The target was a co-chaperone DjlA N-terminal domain-containing protein from Alphaproteobacteria. Its site comprised a short loop and the surrounding helices, addressed by a 79-residue minibinder with three helices.

Target sequence: MPSPVQDALIELMIVAASSDTTMTERELARIESLVGRLPVFEDFDMHRIAEVANACADKINGNGGFEEVVEAAIAAVPQKLQDTAYSLAVEVIASDLHTSQEELRFLEFMRDHLRLDRLTTAAIETAARARHRRLPDTLTQG

Starting binder: HRPTREELERIRRRRLRRHQAFVERLVGYGANESTIDFFIMIHEEAARRGGESENERLFRRAALRFLRRVRERLRRRNQ

In silico complex, binder last:
């Protein structure tokens, strides 16, 4: 059964994917992978991702504005899952081949509204960087 | 290493194809006109801020043209 918490987490990932101007299938594929694998999304119907996107867009187009929608989504995430929320947003953004100023501002906005200490957010960012490294050219064979 | 003109064009075309695939996959899941309007708004806002290179402007124009066609397709389905 869907839950407001699962919808909020997906909404934050969709907004993260939309925060810069590249919006590629890589980011959608990352969201699909996270929703399909992580325990927090157990029982979530994958086909509802578009339903969440439509509802998110309706809120932004209506009278909520971009920041108000993100604030409301963060507020729907319980304290014990706020590190999960940040981690998901970082993971979606890290799948992009280049980091934009818009993406950095989105992450900063999230940090300003989450109740996470700086060590926790830095650890999440470091782990994502470590996970998304490419092999150096010198390790490809001659 | 600075990318050549050909490399920049190749990167732009690949970026556009991936963006189109993103949109079509989400529409295939049931994304509606509101979602497309949101994506259009994001691209239009980026264009208004200025400072884009020629390659970025070309990407932007093609992306917006594609999104407007998708929006028209969705409008006709809903009439």
């Amino acid at each position: 059964m869907p839950s407001p918490v699962q919808d909020a987490l997906i909404e934050l990932m969709i907004v993260a994917a939309s925060s810069d101007t590249t919006m590629t299938e890589r980011e959608l594929a990352r969201i699909e992978s996270l929703v399909g694998r992580l325990p927090v999304f157990e029982d979530f119907d994958m086909h509802r991702i578009a339903e969440v996107a439509n509802a998110c867009a309706d809120k932004i187009n209506g009278n909520g504005g971009f920041e108000e929608v993100v604030e409301a989504a963060i507020a729907a995430v319980p304290q014990k899952l706020q590190d999960t929320a940040y981690s998901l947003a970082v993971e979606v953004i890290a799948s992009d081949l280049h980091t934009s100023q818009e993406e950095l501002r989105f992450l900063e906005f999230m940090r300003d509204h989450l109740r996470l200490d700086r060590l926790t957010t830095a650890a999440i960012e470091t782990a994502a960087r470590a996970r998304h490294r490419r092999l150096p050219d010198t390790l490809t064979q001659g | 290493h600075r990318p050549t003109r050909e490399e920049l064009e190749r990167i732009r075309r690949r970026r556009l194809r991936r963006h189109q695939a993103f949109v079509e996959r989400l529409v295939g899941y049931g994304a509606n006109e509101s979602t497309i309007d949101f994506f259009i708004m994001i691209h239009e806002e980026a264009a208004r801020r200025g400072g884009e290179s020629e390659n970025e402007r070309l990407f932007r124009r093609a992306a917006l043209r594609f999104l407007r066609r998708v929006r028209e397709r969705l409008r006709r389905r809903n009439q």

The target loop ran from Thr21 to Thr24, while the helices offered nonpolar residues such as Leu28, Ala57 and Ile60 alongside polar ones such as Glu32, Asn54 and Asp58. All structures and effects on binding were computational predictions, not measurements. Each round mutated the template, meaning the best binder obtained up to that point.

## Round 1: Gly30 to Phe

Judged against the starting template, Gly30 to Phe was predicted to confer greatly diminished binding. The glycine, in the loop after binder helix 1, had made a backbone hydrogen bond to target Asn54. The variant adopted a different pose, with the phenylalanine against target Ile31, Glu32 and Ile49 and its backbone bonded to target His47. The original arrangement may not have accommodated the ring.

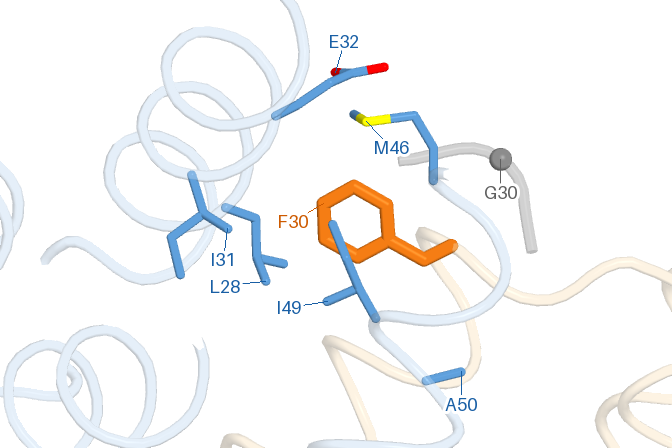
Gly30 to Phe, with the old binder laid onto the new pose, showing the old residue in gray, the new in orange, and target residues including Ile31, Glu32 and Ile49 in blue. Here and below, any dashes link polar atoms that lie close in one sampled model; the description keeps to bonds found in a majority of the models.

## Round 2: Arg77 to Ala

Once Arg77 to Ala was introduced, the design became a tighter binder in the prediction and was adopted as the template. Neither residue, near the end of helix 3, had a persistent contact with the target. Binder Ile42 gained a contact with target Thr21, but the contacts offered no direct explanation for the improvement.

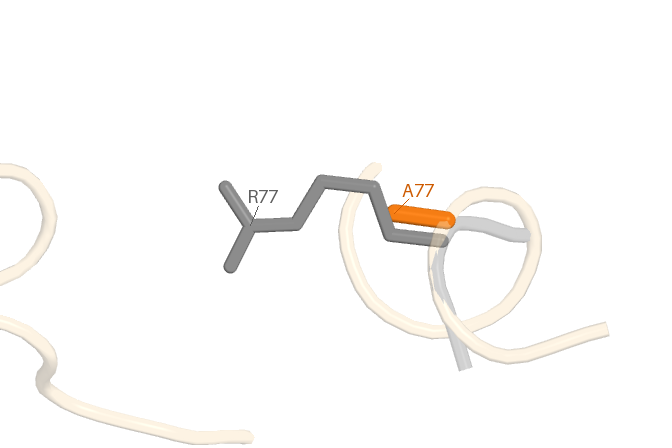
Arg77 to Ala, with no target residue near enough to be drawn.

## Round 3: Asn32 to Tyr

After Asn32 to Tyr, the binder was expected to bind far more loosely. This loop asparagine had rested against target Asn54 and hydrogen-bonded to it through the backbone. The variant could not be placed reliably on the target, perhaps because a bulky ring disturbed the loop's close approach.

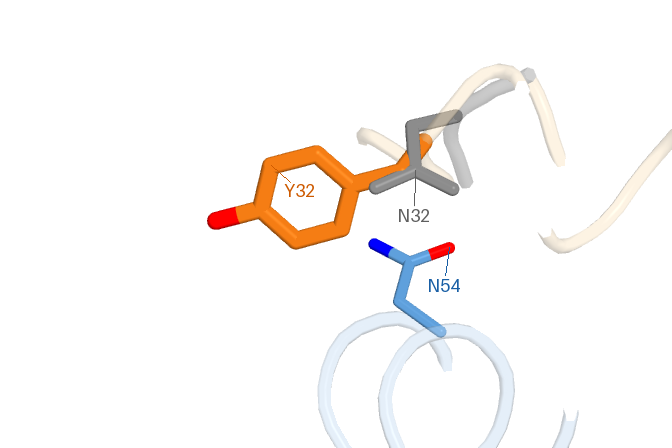
Asn32 to Tyr, laid onto the earlier pose beside target Asn54.

## Round 4: Tyr29 to Asn and Ile42 to Leu

The variant combining Tyr29 to Asn with Ile42 to Leu was a weaker predicted binder than the template. Tyr29, in helix 1, had hydrogen-bonded to target Glu32 and lain against target Met46 and His47, whereas the shorter asparagine only grazed target Ala50. In helix 2, position 42 exchanged target Thr21 and Met23 for Ser18. Binder Arg18 and His19 also lost hydrogen bonds to the target. Neither mutation could be blamed individually.

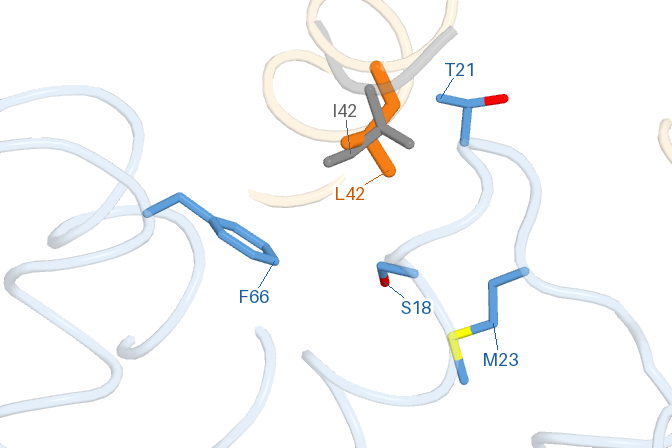
Ile42 to Leu, with target Ser18, Thr21, Met23 and Phe66.

## Round 5: His19 to Phe

Relative to the template, His19 to Phe conferred essentially no change in computed binding and was not retained. The helix 1 histidine had contacted target Met23 and hydrogen-bonded to its backbone. Phenylalanine made no lasting contact, and binder Arg18 and His43 lost their contacts with target Thr24 and Met23, respectively. The histidine's hydrogen bond therefore appeared dispensable.

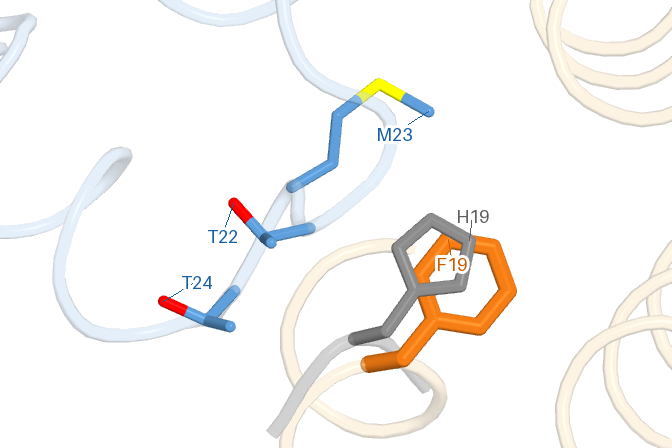
His19 to Phe, with target Thr22, Met23 and Thr24.

## Round 6: Tyr29 to Glu

With Tyr29 to Glu in place, the design became a much weaker predicted binder. Tyrosine had engaged target Glu32, Met46 and His47, but the variant had no dependable bound arrangement. Replacing a hydrogen bond donor with a negative charge beside target Glu32 plausibly caused repulsion, while also removing nonpolar surface.

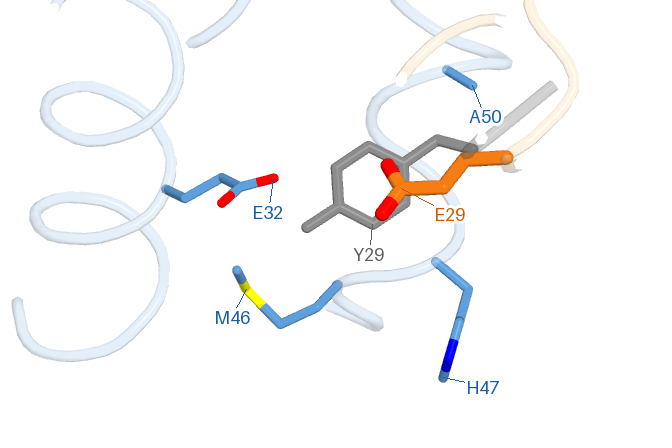
Tyr29 to Glu, with target Glu32, Met46, His47 and Ala50.

## Round 7: Arg18 to Asp and Ala31 to Thr

After Arg18 to Asp and Ala31 to Thr, modelled binding was far looser. Binder Arg18 had contacted target Thr24 and shared a backbone hydrogen bond with target Glu25, while binder Ala31 lightly touched target Ala50 and Asn54. The variant's placement was uncertain. Aspartate might have relieved repulsion from nearby target Arg26, but it favors helices poorly, and threonine may have crowded the loop. The two effects were not separated.

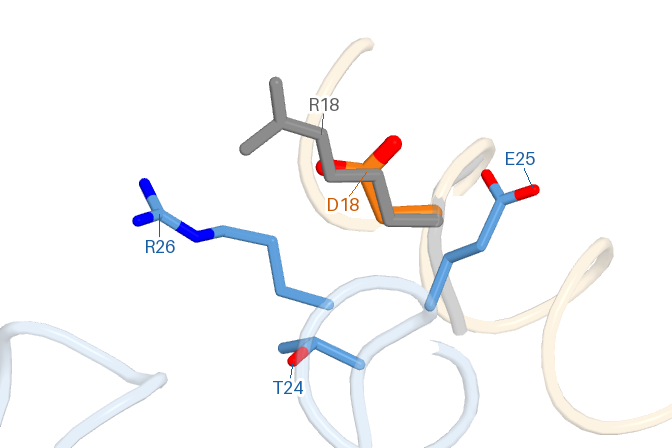
Arg18 to Asp, with target Thr24, Glu25 and Arg26.

## Round 8: Leu26 to Glu

As a variant of the template, Leu26 to Glu was computed to be a much weaker binder. The helix 1 leucine had only brushed target Leu28, Ile49, Ala50 and Ala53, yet no credible complex emerged with glutamate. All those neighbors are nonpolar, suggesting a high cost for burying a charge among them.

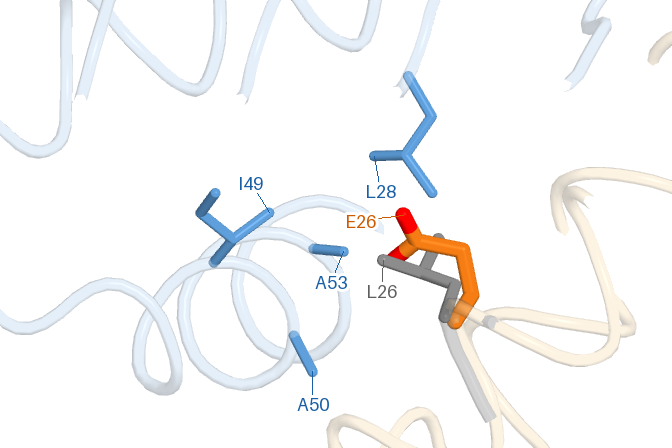
Leu26 to Glu, laid onto the earlier pose among target Leu28, Ile49, Ala50 and Ala53.

## Round 9: Gly30 to Tyr

Compared with the template, Gly30 to Tyr conferred sharply diminished predicted binding. Glycine had supplied a backbone hydrogen bond to target Asn54, and the tyrosine variant could not be positioned with confidence. Together with the phenylalanine result, this suggested that the turn needed glycine's small size or backbone freedom.

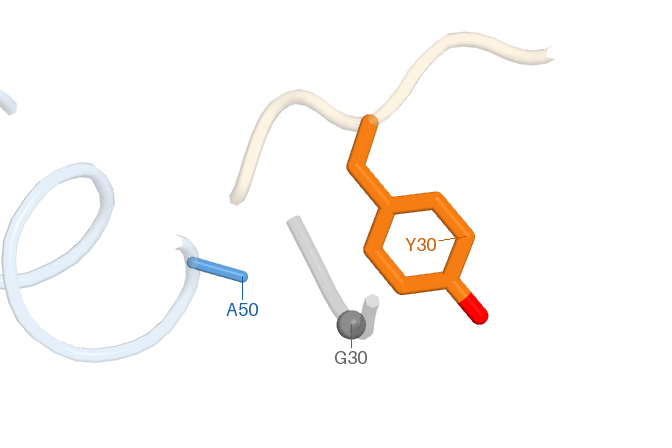
Gly30 to Tyr, laid onto the earlier pose near target Ala50.

## Round 10: Ala31 to Leu and Phe39 to Ile

Once Ala31 to Leu and Phe39 to Ile were introduced, predicted binding became much weaker. The alanine had skirted target Ala50 and Asn54, and the helix 2 phenylalanine had rested on target Met23. The new contacts could not be established. Crowding at the loop, loss of aromatic packing against methionine, or both could have been responsible.

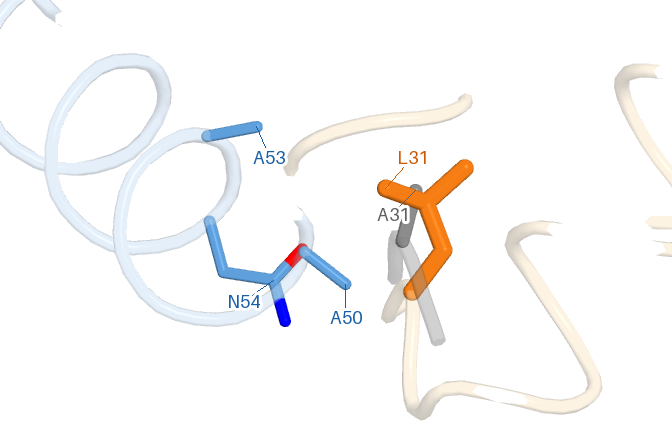
Ala31 to Leu, with target Ala50, Ala53 and Asn54.

## Round 11: Asn32 to Ser and Phe59 to Thr

After Asn32 to Ser and Phe59 to Thr, the binder was expected to hold the target far more loosely. Serine preserved asparagine's contacts with target Asn54 and added a side-chain hydrogen bond. In helix 3, threonine lost phenylalanine's marginal contact with target Thr21, and binder His43 parted from target Met23. These modest changes did not explain so large a decline.

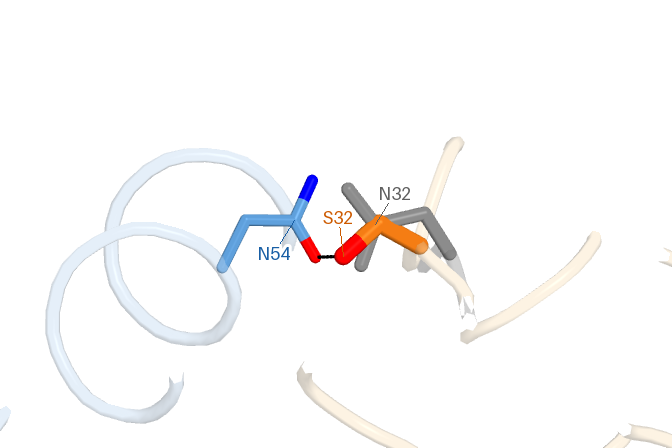
Asn32 to Ser, with target Asn54.

## Round 12: Phe59 to Pro and Arg60 to Tyr

The variant carrying Phe59 to Pro and Arg60 to Tyr was modelled as a weaker binder. Proline made no persistent target contact, and tyrosine lay against target Thr21 without the hydrogen bond arginine had provided. Binder His19, Ile42 and His43 all lost packing against target Met23. Proline may have distorted helix 3, although its contribution was not isolated.

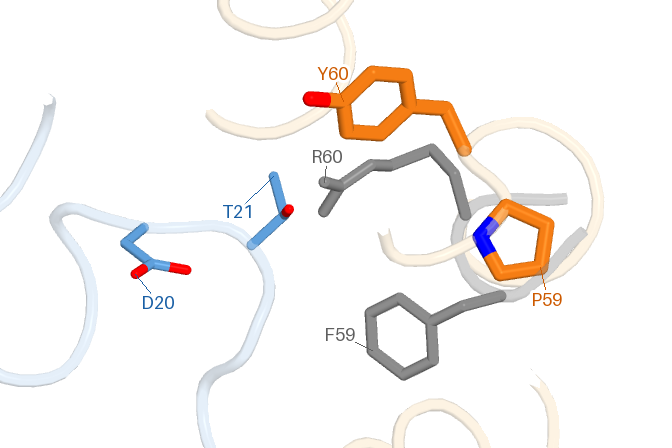
Phe59 to Pro and Arg60 to Tyr, with target Asp20 and Thr21.

## Round 13: Phe59 to Asn

Judged against the template, Phe59 to Asn conferred diminished computed binding. The faint contact with target Thr21 disappeared, as did binder Arg18's backbone bond to target Glu25 and binder His43's contact with target Met23. That last loss accompanied every replacement of Phe59, suggesting that the ring helped position other parts of the binder.

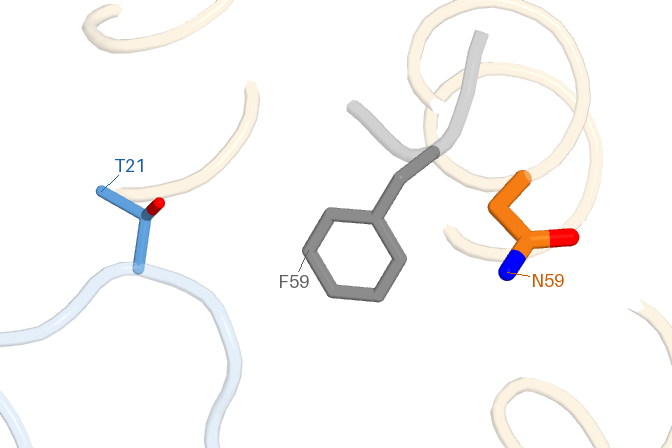
Phe59 to Asn, with target Thr21.

## Round 14: Tyr29 to Leu

With Tyr29 to Leu introduced, predicted binding was neither tighter nor weaker, and the template was kept. Leucine gave up the hydrogen bond to target Glu32 and only skimmed target Glu32, His47 and Ala50, while binder Ile42 lost contact with target Met23. Given the decline with glutamate, nonpolar bulk seemed more important here than the hydrogen bond.

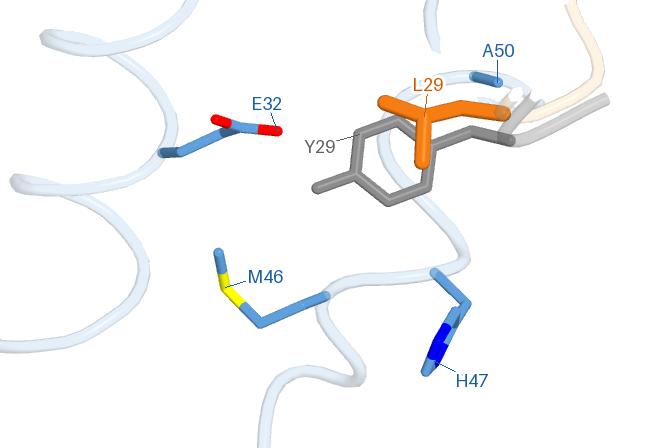
Tyr29 to Leu, with target Glu32, Met46, His47 and Ala50.

## Round 15: Phe38 to Trp

After Phe38 to Trp, the binder was predicted to bind more tightly and became the template. The helix 2 phenylalanine had sat against target Ser18, Ala57, Ile60 and Phe66. Tryptophan kept all but Phe66 and also reached target Ile14 and Cys56, although binder His43 lost contact with target Met23. The larger ring probably filled this mostly nonpolar pocket more completely.

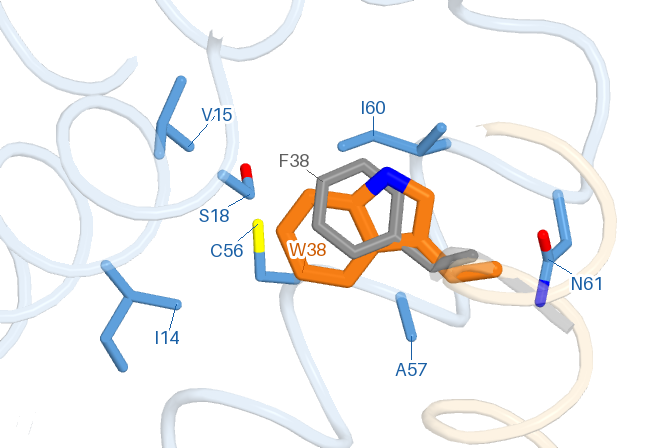
Phe38 to Trp, with target residues including Ile14, Ser18, Cys56, Ala57 and Ile60.

## Round 16: Thr35 to Gln and His43 to Ala

As a variant of the new template, Thr35 to Gln with His43 to Ala was a far weaker predicted binder. In helix 2, the threonine had hydrogen-bonded to the backbone of target Ala53 and Asn54 and to the latter's side chain, while the histidine contacted target Thr21. No reliable pose was obtained. Glutamine may have been too long for those close bonds, but removing the histidine could also have contributed.

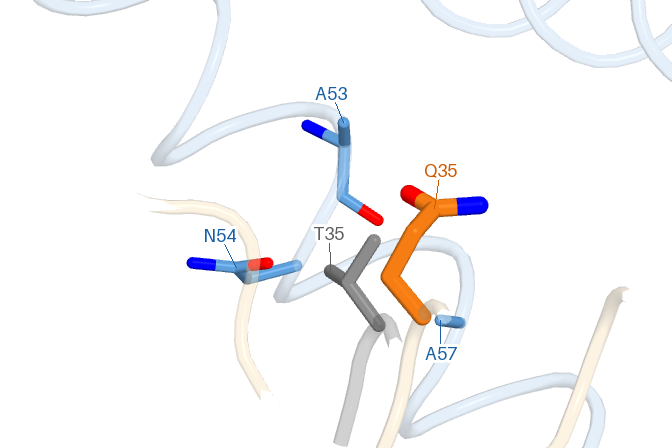
Thr35 to Gln, with target Ala53, Asn54 and Ala57.

## Round 17: Tyr29 to Leu

Against the template containing Trp38, Tyr29 to Leu conferred no appreciable change in modelled binding and was not carried forward. Tyrosine's hydrogen bond and packing again gave way to glancing contacts with target Glu32, His47 and Ala50. Binder Leu26 gained a contact with target Leu28, possibly offsetting part of the loss.

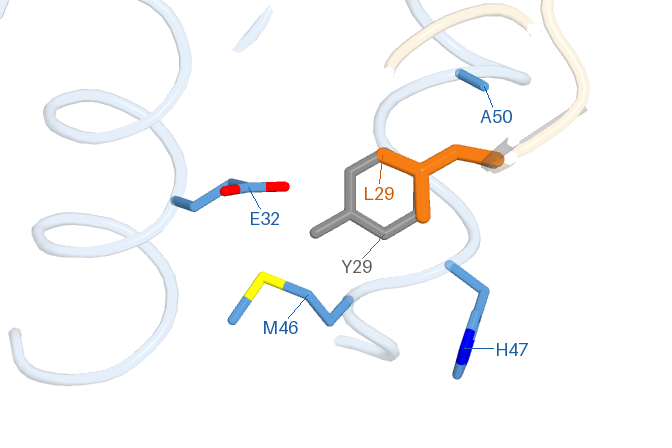
Tyr29 to Leu, with target Glu32, Met46, His47 and Ala50.

## Round 18: Arg15 to Tyr and Asp37 to Gln

Once Arg15 to Tyr and Asp37 to Gln were introduced, the design became a tighter predicted binder, and both were kept. In helix 1, arginine had contacted target Thr22, whereas tyrosine covered both Thr22 and Thr24. Position 37, in helix 2, remained at the edge of contact with target Asn61. Broader packing on the target loop was a plausible cause, but neither mutation was tested alone.

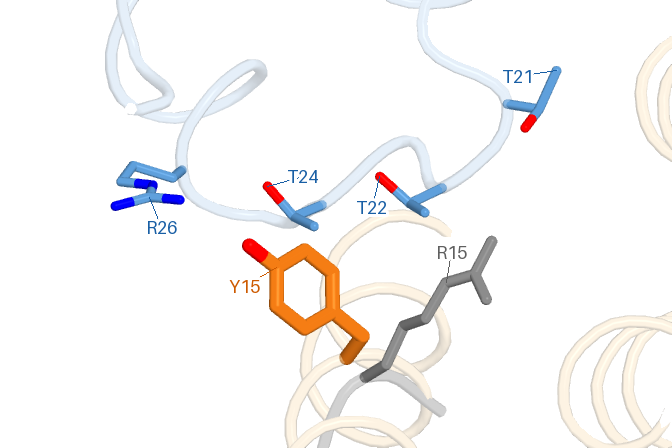
Arg15 to Tyr, with target Thr21, Thr22, Thr24 and Arg26.

## Final design and target preferences

The best design combined Arg15 to Tyr, Asp37 to Gln, Phe38 to Trp and Arg77 to Ala. It was predicted to bind far better than the starting binder, with a confidently modelled interface.

Final binder: HRPTREELERIRRRYLRRHQAFVERLVGYGANESTIQWFIMIHEEAARRGGESENERLFRRAALRFLRRVRERLRRANQ

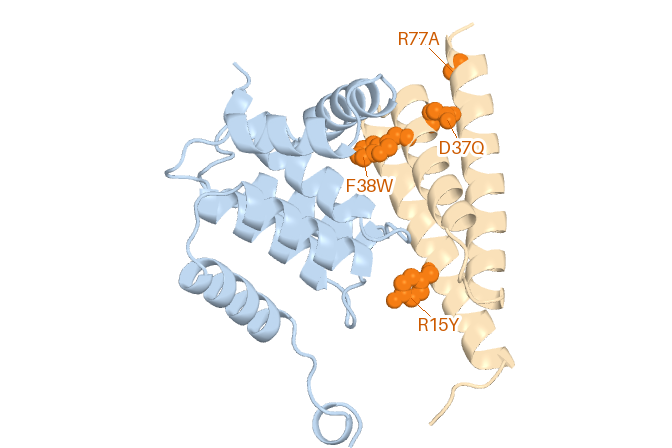
The final complex, with the target in pale blue, the binder in pale orange, and side chains that differ from the start as orange spheres.

The predictions favored a large aromatic at binder position 38, with tryptophan preferred in the pocket around target Ile14, Ala57 and Ile60. They also favored keeping the compact binder residues Gly30, Asn32 and Thr35, which hydrogen-bonded to target Asn54. Binder position 26 suited leucine, and position 29 either tyrosine or leucine.

At the target loop, the preferred binder had Tyr15 (tested only with Gln37) and Phe59, with Phe22, Phe39 and Ile42 around target Met23; position 19 accepted histidine or phenylalanine. Salt bridges from binder Arg25 and Arg49 to target Glu32 and Glu102, respectively, were present but never probed. The predictions argued against aromatic rings at binder positions 30 and 32, negative charge at 26 or 29, and a small polar residue in place of Phe59.